# Computed Substitutions in an Antibody Fv Against a LuxR-Type HTH Domain

The target is an HTH luxR-type domain-containing protein from Gammaproteobacteria; domains of this family typically bind DNA. The binder is an antibody Fv, with a heavy chain (H:) and a light chain (L:). All structures and binding effects reported here are computed predictions, not measurements.

Target sequence: MYECYRRCCPFNRSAAPLTKRELECLNWAAAGKTSWEIGHILGISERTVNFHIGNCMQKTNSANRQQAISKCLSIEIISCGTF

Starting design, VH and VL: VH: EVQLQESGPSLVKPSQTLSLTCSVTGDSITSDPWSWIRKFPGNKLEYMGYIDDDGSTSYHPSLKSRISITRDTSKNQYYLQLNSVTTEDTATYYCAREPGDYWGQGTSVTVSS VL: DIVLTQSPATLSVTPGDSVSLSCRASQSGSSYVHWYQQKSHESPRLLIKYVTELDSGIPSRFSGSGSGTDFTLSINSVETEDFGMYFCQQWYLSLATFGGGTKLEIK

The two are predicted to dock like this:
Amino acid sequence: MYECYRRCCPFNRSAAPLTKRELECLNWAAAGKTSWEIGHILGISERTVNFHIGNCMQKTNSANRQQAISKCLSIEIISCGTF
Amino acid sequence: EVQLQESGPSLVKPSQTLSLTCSVTGDSITSDPWSWIRKFPGNKLEYMGYIDDDGSTSYHPSLKSRISITRDTSKNQYYLQLNSVTTEDTATYYCAREPGDYWGQGTSVTVSS
Amino acid sequence: DIVLTQSPATLSVTPGDSVSLSCRASQSGSSYVHWYQQKSHESPRLLIKYVTELDSGIPSRFSGSGSGTDFTLSINSVETEDFGMYFCQQWYLSLATFGGGTKLEIK
């Protein structure tokens, strides 16, 4: 695992690492869950899921959720989950 | 309907700690992120920080040494503490839900001897 | 640190005029740019989120545009209820920054 994750994201040198909640949301998204479903799983609002995924996109310099998922899968900080 | 209401003292002496409460109804504070924003005389807004749905916080770098945002989930309230205040901390303080779709009415705080 | 500069500081118009308010970031950040209206003695009101999306209940005469470092709030045919302060805000890397505001006032 890159030391960069403890201080910064390798895709954005200005960014802090993904938070626990950001990783949780992105992991479920990588497993194919919608933001509504993720909110149900985590006990938070769909808006808050979108807030966390939006932060992930900024921390990874991603234009969309799919790109954030792809980048984070490529460095193994998330997985396709329970499949 | 989500409602937020700030409460706390209107006058605080320099060097003391400013403590404010935001009471939230119509939403659980564990379901959303919640922020503190202040408006200075002269209409300048400053985002002070937020507390996340899981209790994690993020603060404006200029305030990081003196600010604390906490919560009590059983009361559905979150709090601002600002230590070592000066007259430059005189402002109207707002609590808000992120991304700013619901705001409290604001509470005016004067820091004066 | 990103600084948001709003211009003009004051904009005097007659009801019915169409106007554009500028928000410029000191460096490239994000498209998480929001616009707020604040009238005297009121709390800020969210108008536009994510550069272009009207918040629920906001009249369609408001619109937003921009990218990179340059963002614009447009009001098509200003109404008397629209006078007040307008602030832009950018959310980037877990921090929000507000612009200095534009006062929209009656000519």

Numbering is sequential along each chain, not an antibody scheme. Residues without a prefix belong to the target.

In the starting model, the heavy chain covers the loop at G43–S45 and the helix that follows it. In CDR-H1, H:S31 and H:D32 hydrogen-bond to S45 and T48, H:D32 also forms a salt bridge with R47, and H:P33 rests against T48 and F51. In CDR-H2, H:Y50 meets F51, while H:D53 pairs with R21 and hydrogen-bonds to H52. In CDR-H3, H:R97, H:E98 and H:D101 gather around R47. The light chain covers the other side: L:S30, L:W91, L:Y92 and L:L93 surround Q58, with L:Y92 reaching N12 and L:L93 touching S14, A15 and K59. L:Y32 lies against G54.

## 1. H:R97K + H:P99A

This candidate carries two CDR-H3 substitutions, H:R97K and H:P99A, and is far inferior by the score to the starting design, which remains the best design so far. Originally, H:R97 lies along R47 despite their matching positive charges, and H:P99 makes only slight contact with the same residue. The model gives no reliable placement for either replacement, so the contacts cannot explain the drop or divide it between the two.

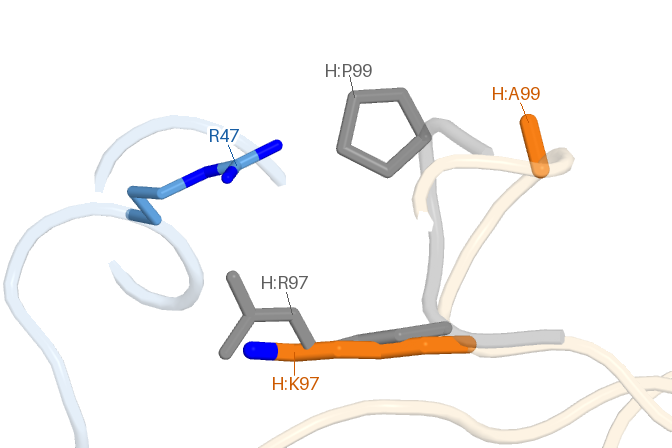
Close-up of H:R97K + H:P99A, with the old side chains in gray, the new ones in orange and target residue R47 in blue. Dashes in these pictures mark polar contacts in a single prediction; some don't hold up in repeat predictions, and the text doesn't count them.

## 2. H:T30N + L:Y92I

H:T30N in CDR-H1 joins L:Y92I in CDR-L3, and predicted binding is greatly reduced; the best design so far is kept. H:T30 only grazes G43 and I44, and H:N30 still grazes I44. The larger change is at L:Y92, which hydrogen-bonds to N12 and lies against Q58. Isoleucine has no polar side-chain group, so the N12 bond disappears and only a faint touch on Q58 remains. That loss probably contributes, though the pair was not separated.

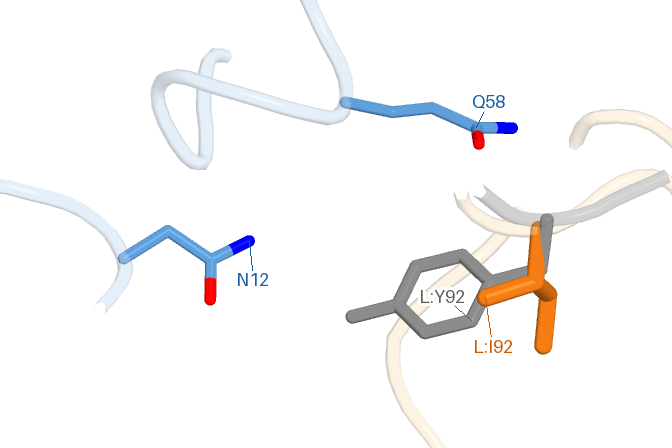
Close-up of L:Y92I, with target residues N12 and Q58.

## 3. H:E98Y + L:Y32R

With H:E98Y in CDR-H3 and L:Y32R in CDR-L1, the candidate comes out ahead in the prediction and becomes the best design so far. H:E98 gives up its backbone hydrogen bond to R47, and H:Y98 meets F51 instead. L:Y32 touches only G54; L:R32 hydrogen-bonds to N55, Q58 and the backbone of F51 and G54, while also lying against G54 and Q58. L:W91 loses its hydrogen bond to N55. The long, polar arginine plausibly suits this hydrogen-bonding patch, but the gain belongs to the pair.

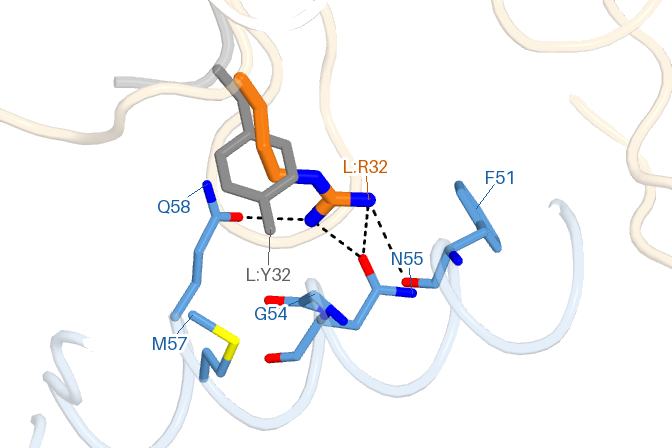
Close-up of L:Y32R, with target residues F51, G54, N55, M57 and Q58.

## 4. H:D53Q + L:L93N

H:D53Q in CDR-H2 and L:L93N in CDR-L3 together are computed to be strongly unfavorable, and the best design so far stands. H:D53 bridges to R21, hydrogen-bonds to H52 and touches I44 and T48. L:L93 nestles among S14, A15, Q58 and K59. The replacements have no dependable modelled position, but glutamine is neutral and cannot restore the salt bridge to R21, which may be part of the cost.

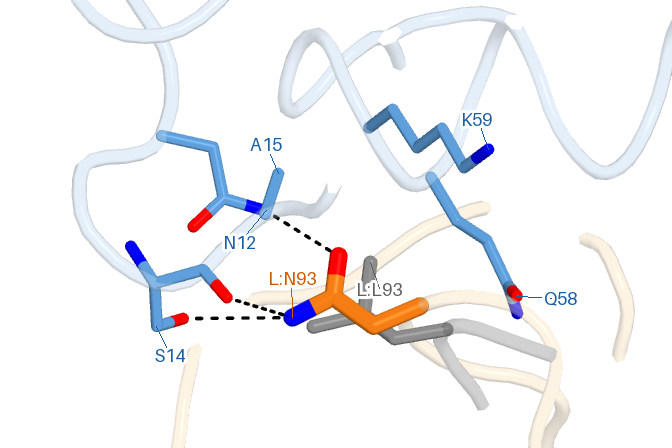
Close-up of L:L93N, with target residues N12, S14, A15, Q58 and K59.

## 5. L:S30G + L:R32K

Two CDR-L1 substitutions, L:S30G and L:R32K, leave this candidate behind in the prediction, and it is not carried forward. L:G30 has no side chain with which to replace serine's hydrogen bond to Q58, although neighboring L:G29 supplies one from its backbone. L:K32 still reaches N55, G54 and the backbone of F51 but loses Q58. The weakened side-chain hold on Q58 is a plausible reason; the two substitutions share the blame.

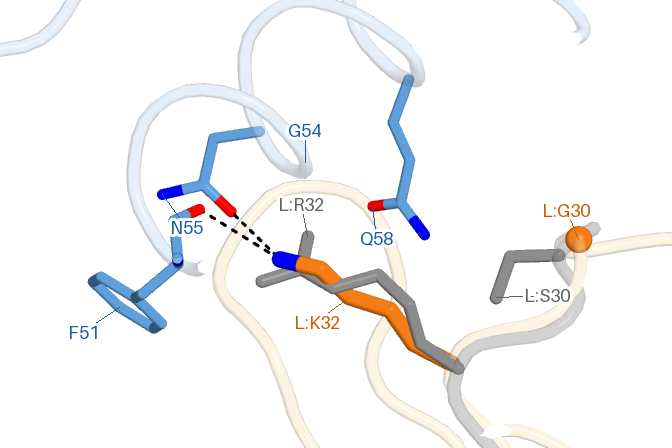
Close-up of L:S30G + L:R32K, with target residues F51, G54, N55 and Q58.

## 6. H:P99F + L:S30D

For H:P99F in CDR-H3 with L:S30D in CDR-L1, predicted binding is unchanged, so the best design so far stays in place. H:F99 finds no lasting partner on the target, much as H:P99 had little. L:D30 keeps the hydrogen bond to Q58 and adds close contact with it, while H:Y98 gains a hydrogen bond to the backbone of R47. These small additions bring no predicted benefit, and the contacts do not show why.

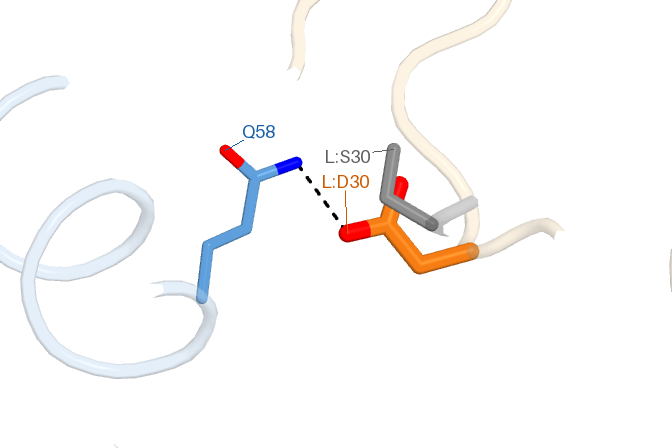
Close-up of L:S30D, with target residue Q58.

## 7. L:R32H + L:L93N

L:R32H in CDR-L1 and L:L93N in CDR-L3 make a candidate far inferior by the score; the best design so far is retained. L:H32 merely brushes N50 and G54, without arginine's hydrogen bonds. L:N93 keeps its backbone bond to Q58 but loses leucine's side-chain contacts with S14, A15, Q58 and K59. Hydrogen bonds from L:S30 and L:W91 to Q58, and from L:Y92 to N12, also vanish. Asparagine's polarity probably fits leucine's site poorly, yet both substitutions accompany this broad loss.

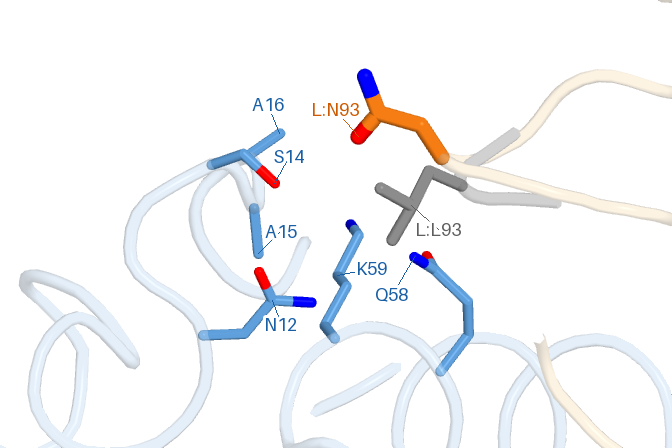
Close-up of L:L93N, with target residues N12, S14, A15, A16, Q58 and K59.

## 8. H:S31R + H:P33S

The CDR-H1 pair H:S31R and H:P33S has a positive predicted effect, and this candidate becomes the best design so far. H:R31 preserves the backbone hydrogen bonds to S45 and T48, while its longer side chain now reaches I44. H:S33 still touches F51 but no longer T48, and H:D32 settles against R47. The added reach of arginine may help, although the pair does not show which substitution matters.

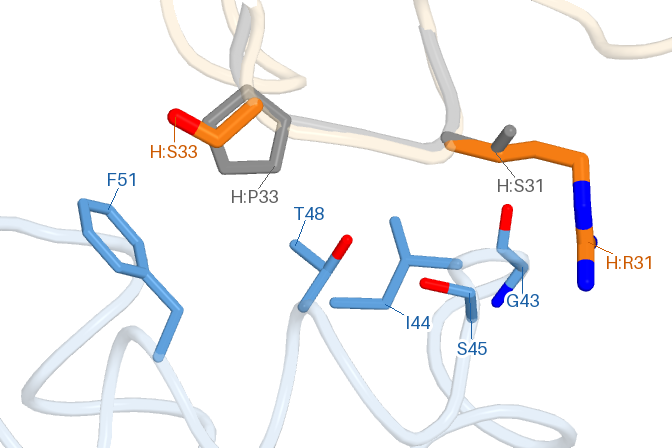
Close-up of H:S31R + H:P33S, with target residues G43, I44, S45, T48 and F51.

## 9. H:D53Q + L:W91M

H:D53Q in CDR-H2, now paired with L:W91M in CDR-L3, is computed to be unfavorable, and the best design so far does not change. H:Q53 keeps I44, T48 and the hydrogen bond to H52, but not the salt bridge with R21. L:M91 keeps both of tryptophan's listed contacts, with F51 and Q58. Elsewhere, H:D32 loses its hydrogen bond to T48 and its close contact with R47, and L:Y92 loses N12. Loss of the negative charge opposite R21 is a likely factor, but not an isolated one.

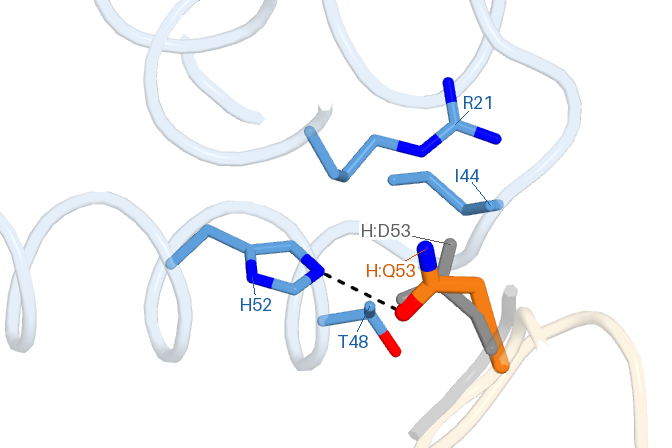
Close-up of H:D53Q, with target residues R21, I44, T48 and H52.

## 10. H:S33R + H:D53L

Combining H:S33R in CDR-H1 with H:D53L in CDR-H2 puts the candidate far behind in the prediction; the best design so far remains. H:R33 still meets F51. H:L53 keeps only T48, losing R21, I44 and H52, and H:R31 lets go of I44 and S45. New contacts from H:P99 to R47 and from L:L93 to N55 do not offset this. Leucine can neither pair with R21 nor hydrogen-bond through its side chain, a probable part of the drop.

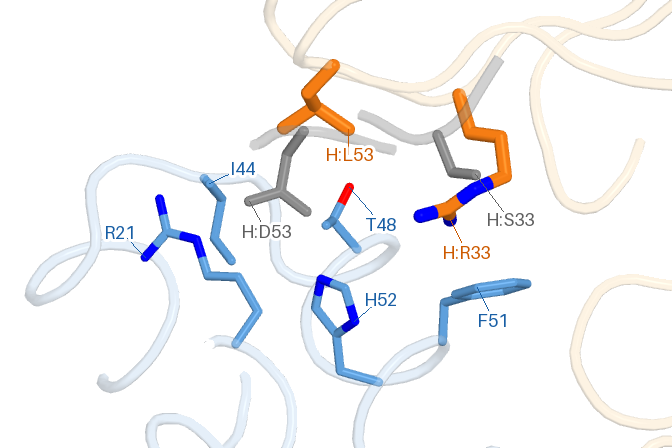
Close-up of H:S33R + H:D53L, with target residues R21, I44, T48, F51 and H52.

## 11. L:S31N + L:S94N

L:S31N in CDR-L1 and L:S94N in CDR-L3 yield no predicted change, and the best design so far is kept. Position L:31 has no lasting target contact before or after. L:S94 only skims N55, Q58 and K59, whereas L:N94 forms hydrogen bonds to E22 and K59. Why those bonds bring no computed gain is not evident from the contacts.

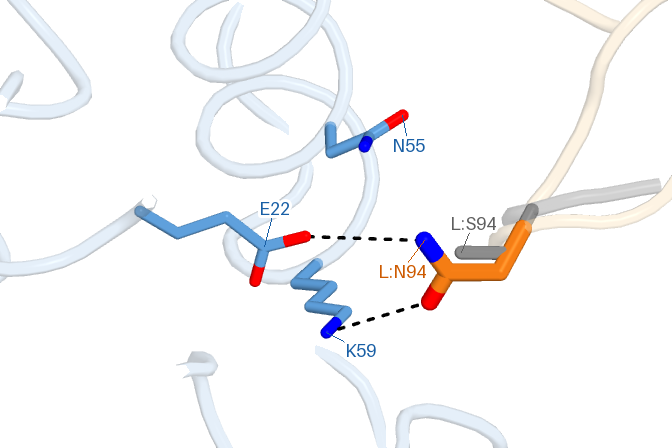
Close-up of L:S94N, with target residues E22, N55 and K59.

## 12. L:Y50R + L:L93F

With L:Y50R in CDR-L2 and L:L93F in CDR-L3, predicted binding is reduced, and the best design so far is unaltered. L:Y50's faint touch on N50 disappears. L:F93 retains A15, Q58 and K59, trading S14 for N12, but L:Y92 loses both its N12 hydrogen bond and its contact with Q58. The bulkier phenylalanine may disturb its neighbor, though L:Y50R could also contribute.

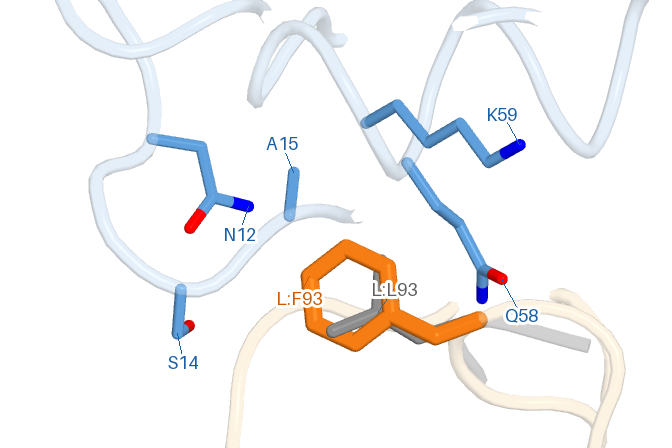
Close-up of L:L93F, with target residues N12, S14, A15, Q58 and K59.

## 13. H:S33V + H:D54E

H:S33V in CDR-H1 together with H:D54E in CDR-H2 is superior by the score, making this candidate the best design so far. H:V33 keeps the contact with F51. H:D54 only skims R21, but H:E54 lies against it and forms a salt bridge, despite sitting near the like-charged E24. H:D32 gives up its close contact with R47 while keeping the salt bridge. Glutamate's extra length plausibly helps it reach R21, but valine may also contribute.

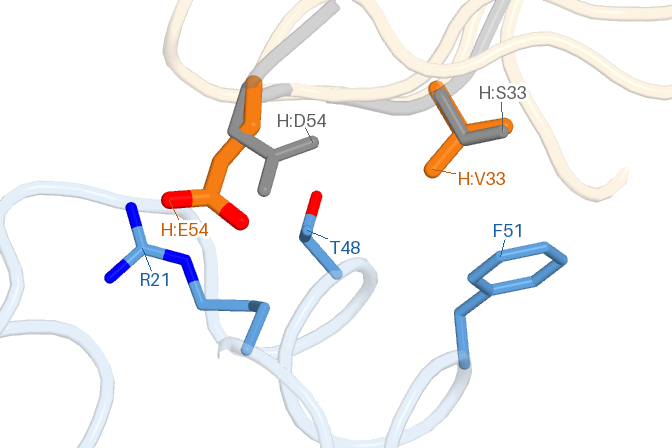
Close-up of H:S33V + H:D54E, with target residues R21, T48 and F51.

## 14. H:D53E + H:Y98D

H:D53E in CDR-H2 and H:Y98D in CDR-H3 leave predicted binding level, so the best design so far is not replaced. H:E53 retains the salt bridge with R21, the hydrogen bond to H52 and contact with I44 and T48. H:D98 still touches F51 without an aromatic ring. Preserving the negative charge at H:53 is consistent with the steady result.

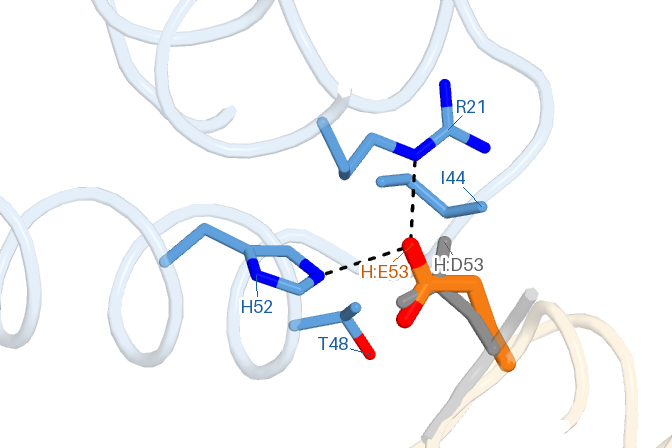
Close-up of H:D53E, with target residues R21, I44, T48 and H52.

## 15. H:D32Q + H:Y98H

The predicted effect of H:D32Q in CDR-H1 plus H:Y98H in CDR-H3 is neutral, and the best design so far holds. H:Q32 swaps the salt bridge with R47 for a hydrogen bond and keeps those to S45 and T48. H:H98 stays against F51. H:R97 moves off R47 as H:D101 forms a salt bridge there, which may compensate for the charge lost at H:32.

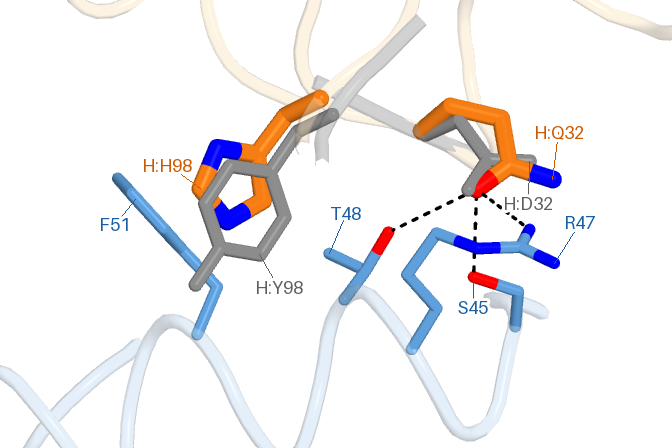
Close-up of H:D32Q + H:Y98H, with target residues S45, R47, T48 and F51.

## 16. H:D32Y + H:R97G

H:D32Y in CDR-H1 with H:R97G in CDR-H3 also gives an unchanged prediction; the best design so far stays. H:Y32 touches S45 and R47 but forms none of aspartate's polar contacts, and H:G97 makes no lasting contact. Around R47, H:D101 contributes a salt bridge, H:Y98 a backbone hydrogen bond and H:P99 close contact. These new partners may balance the losses.

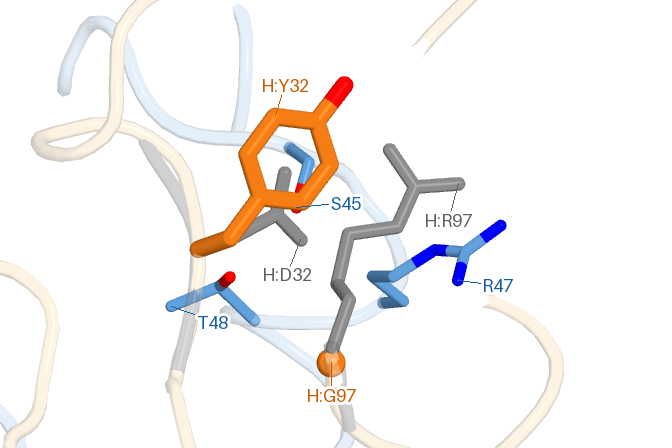
Close-up of H:D32Y + H:R97G, with target residues S45, R47 and T48.

## 17. H:R97K + L:R32S

H:R97K in CDR-H3 and L:R32S in CDR-L1 produce no predicted change, and the best design so far is not displaced. H:K97 has no lasting partner, and L:S32 keeps only the hydrogen bond to Q58. H:D32 loses R47 and T48; H:Y98 leaves F51 to hydrogen-bond with S45 and touch R47, while H:D52 meets H52. The contacts do not settle why so much rearrangement comes out even.

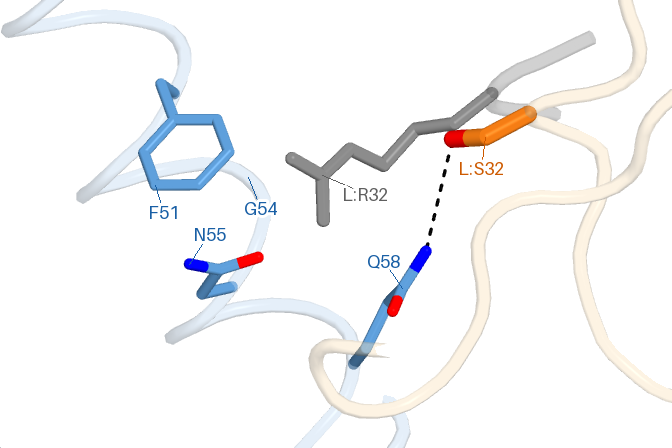
Close-up of L:R32S, with target residues F51, G54, N55 and Q58.

## The final design

The overall best is the candidate with H:S33V + H:D54E, built on the earlier gains. It differs from the starting design by H:S31R, H:P33V, H:D54E, H:E98Y and L:Y32R, and is far superior to it in the prediction.

Final design, VH and VL: VH: EVQLQESGPSLVKPSQTLSLTCSVTGDSITRDVWSWIRKFPGNKLEYMGYIDDEGSTSYHPSLKSRISITRDTSKNQYYLQLNSVTTEDTATYYCARYPGDYWGQGTSVTVSS VL: DIVLTQSPATLSVTPGDSVSLSCRASQSGSSRVHWYQQKSHESPRLLIKYVTELDSGIPSRFSGSGSGTDFTLSINSVETEDFGMYFCQQWYLSLATFGGGTKLEIK

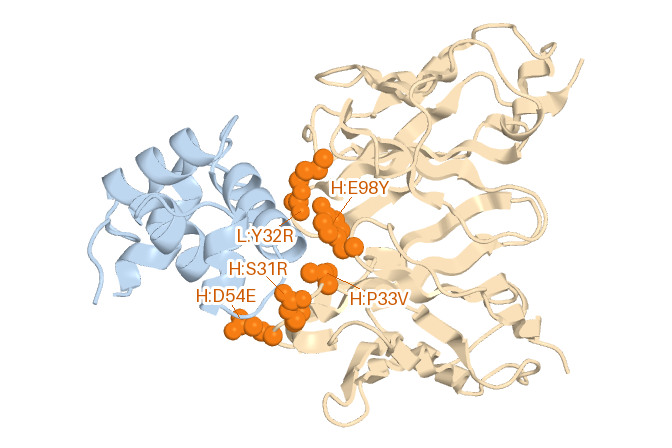
The whole final complex, with the target in pale blue, the binder in pale orange and the side chains that differ from the start as orange spheres.

## What this target wants from a binder

The predictions favor negative charge opposite R21. At H:53, aspartate and glutamate both serve, while every candidate with glutamine or leucine falls behind, always alongside another substitution. Glutamate at H:54 adds a second salt bridge in a favorable pair.

F51 calls for contact from H:33 and H:50. At H:33, serine and valine appear in improved pairs; arginine appears in a much weaker one, although H:D53L clouds that result. Arginine at H:31 accompanies a gain while extending to I44.

On the light-chain side, the predictions favor leucine at L:93: asparagine accompanies two large drops and phenylalanine a plain one. Tyrosine at L:92 is worth keeping for N12 and Q58, since its N12 bond is missing in several weakened candidates. At L:32, a side chain that hydrogen-bonds to Q58 seems useful: arginine and serine do so, whereas lysine and histidine, in weaker candidates, do not.

R47 is more forgiving. H:32, H:97 and H:98 each tolerate varied side chains in the later designs, apparently because neighbors can take over. What to avoid is removing the acid at H:53 or placing a polar side chain at L:93. As most substitutions were tried in pairs, these remain predicted tendencies rather than isolated effects.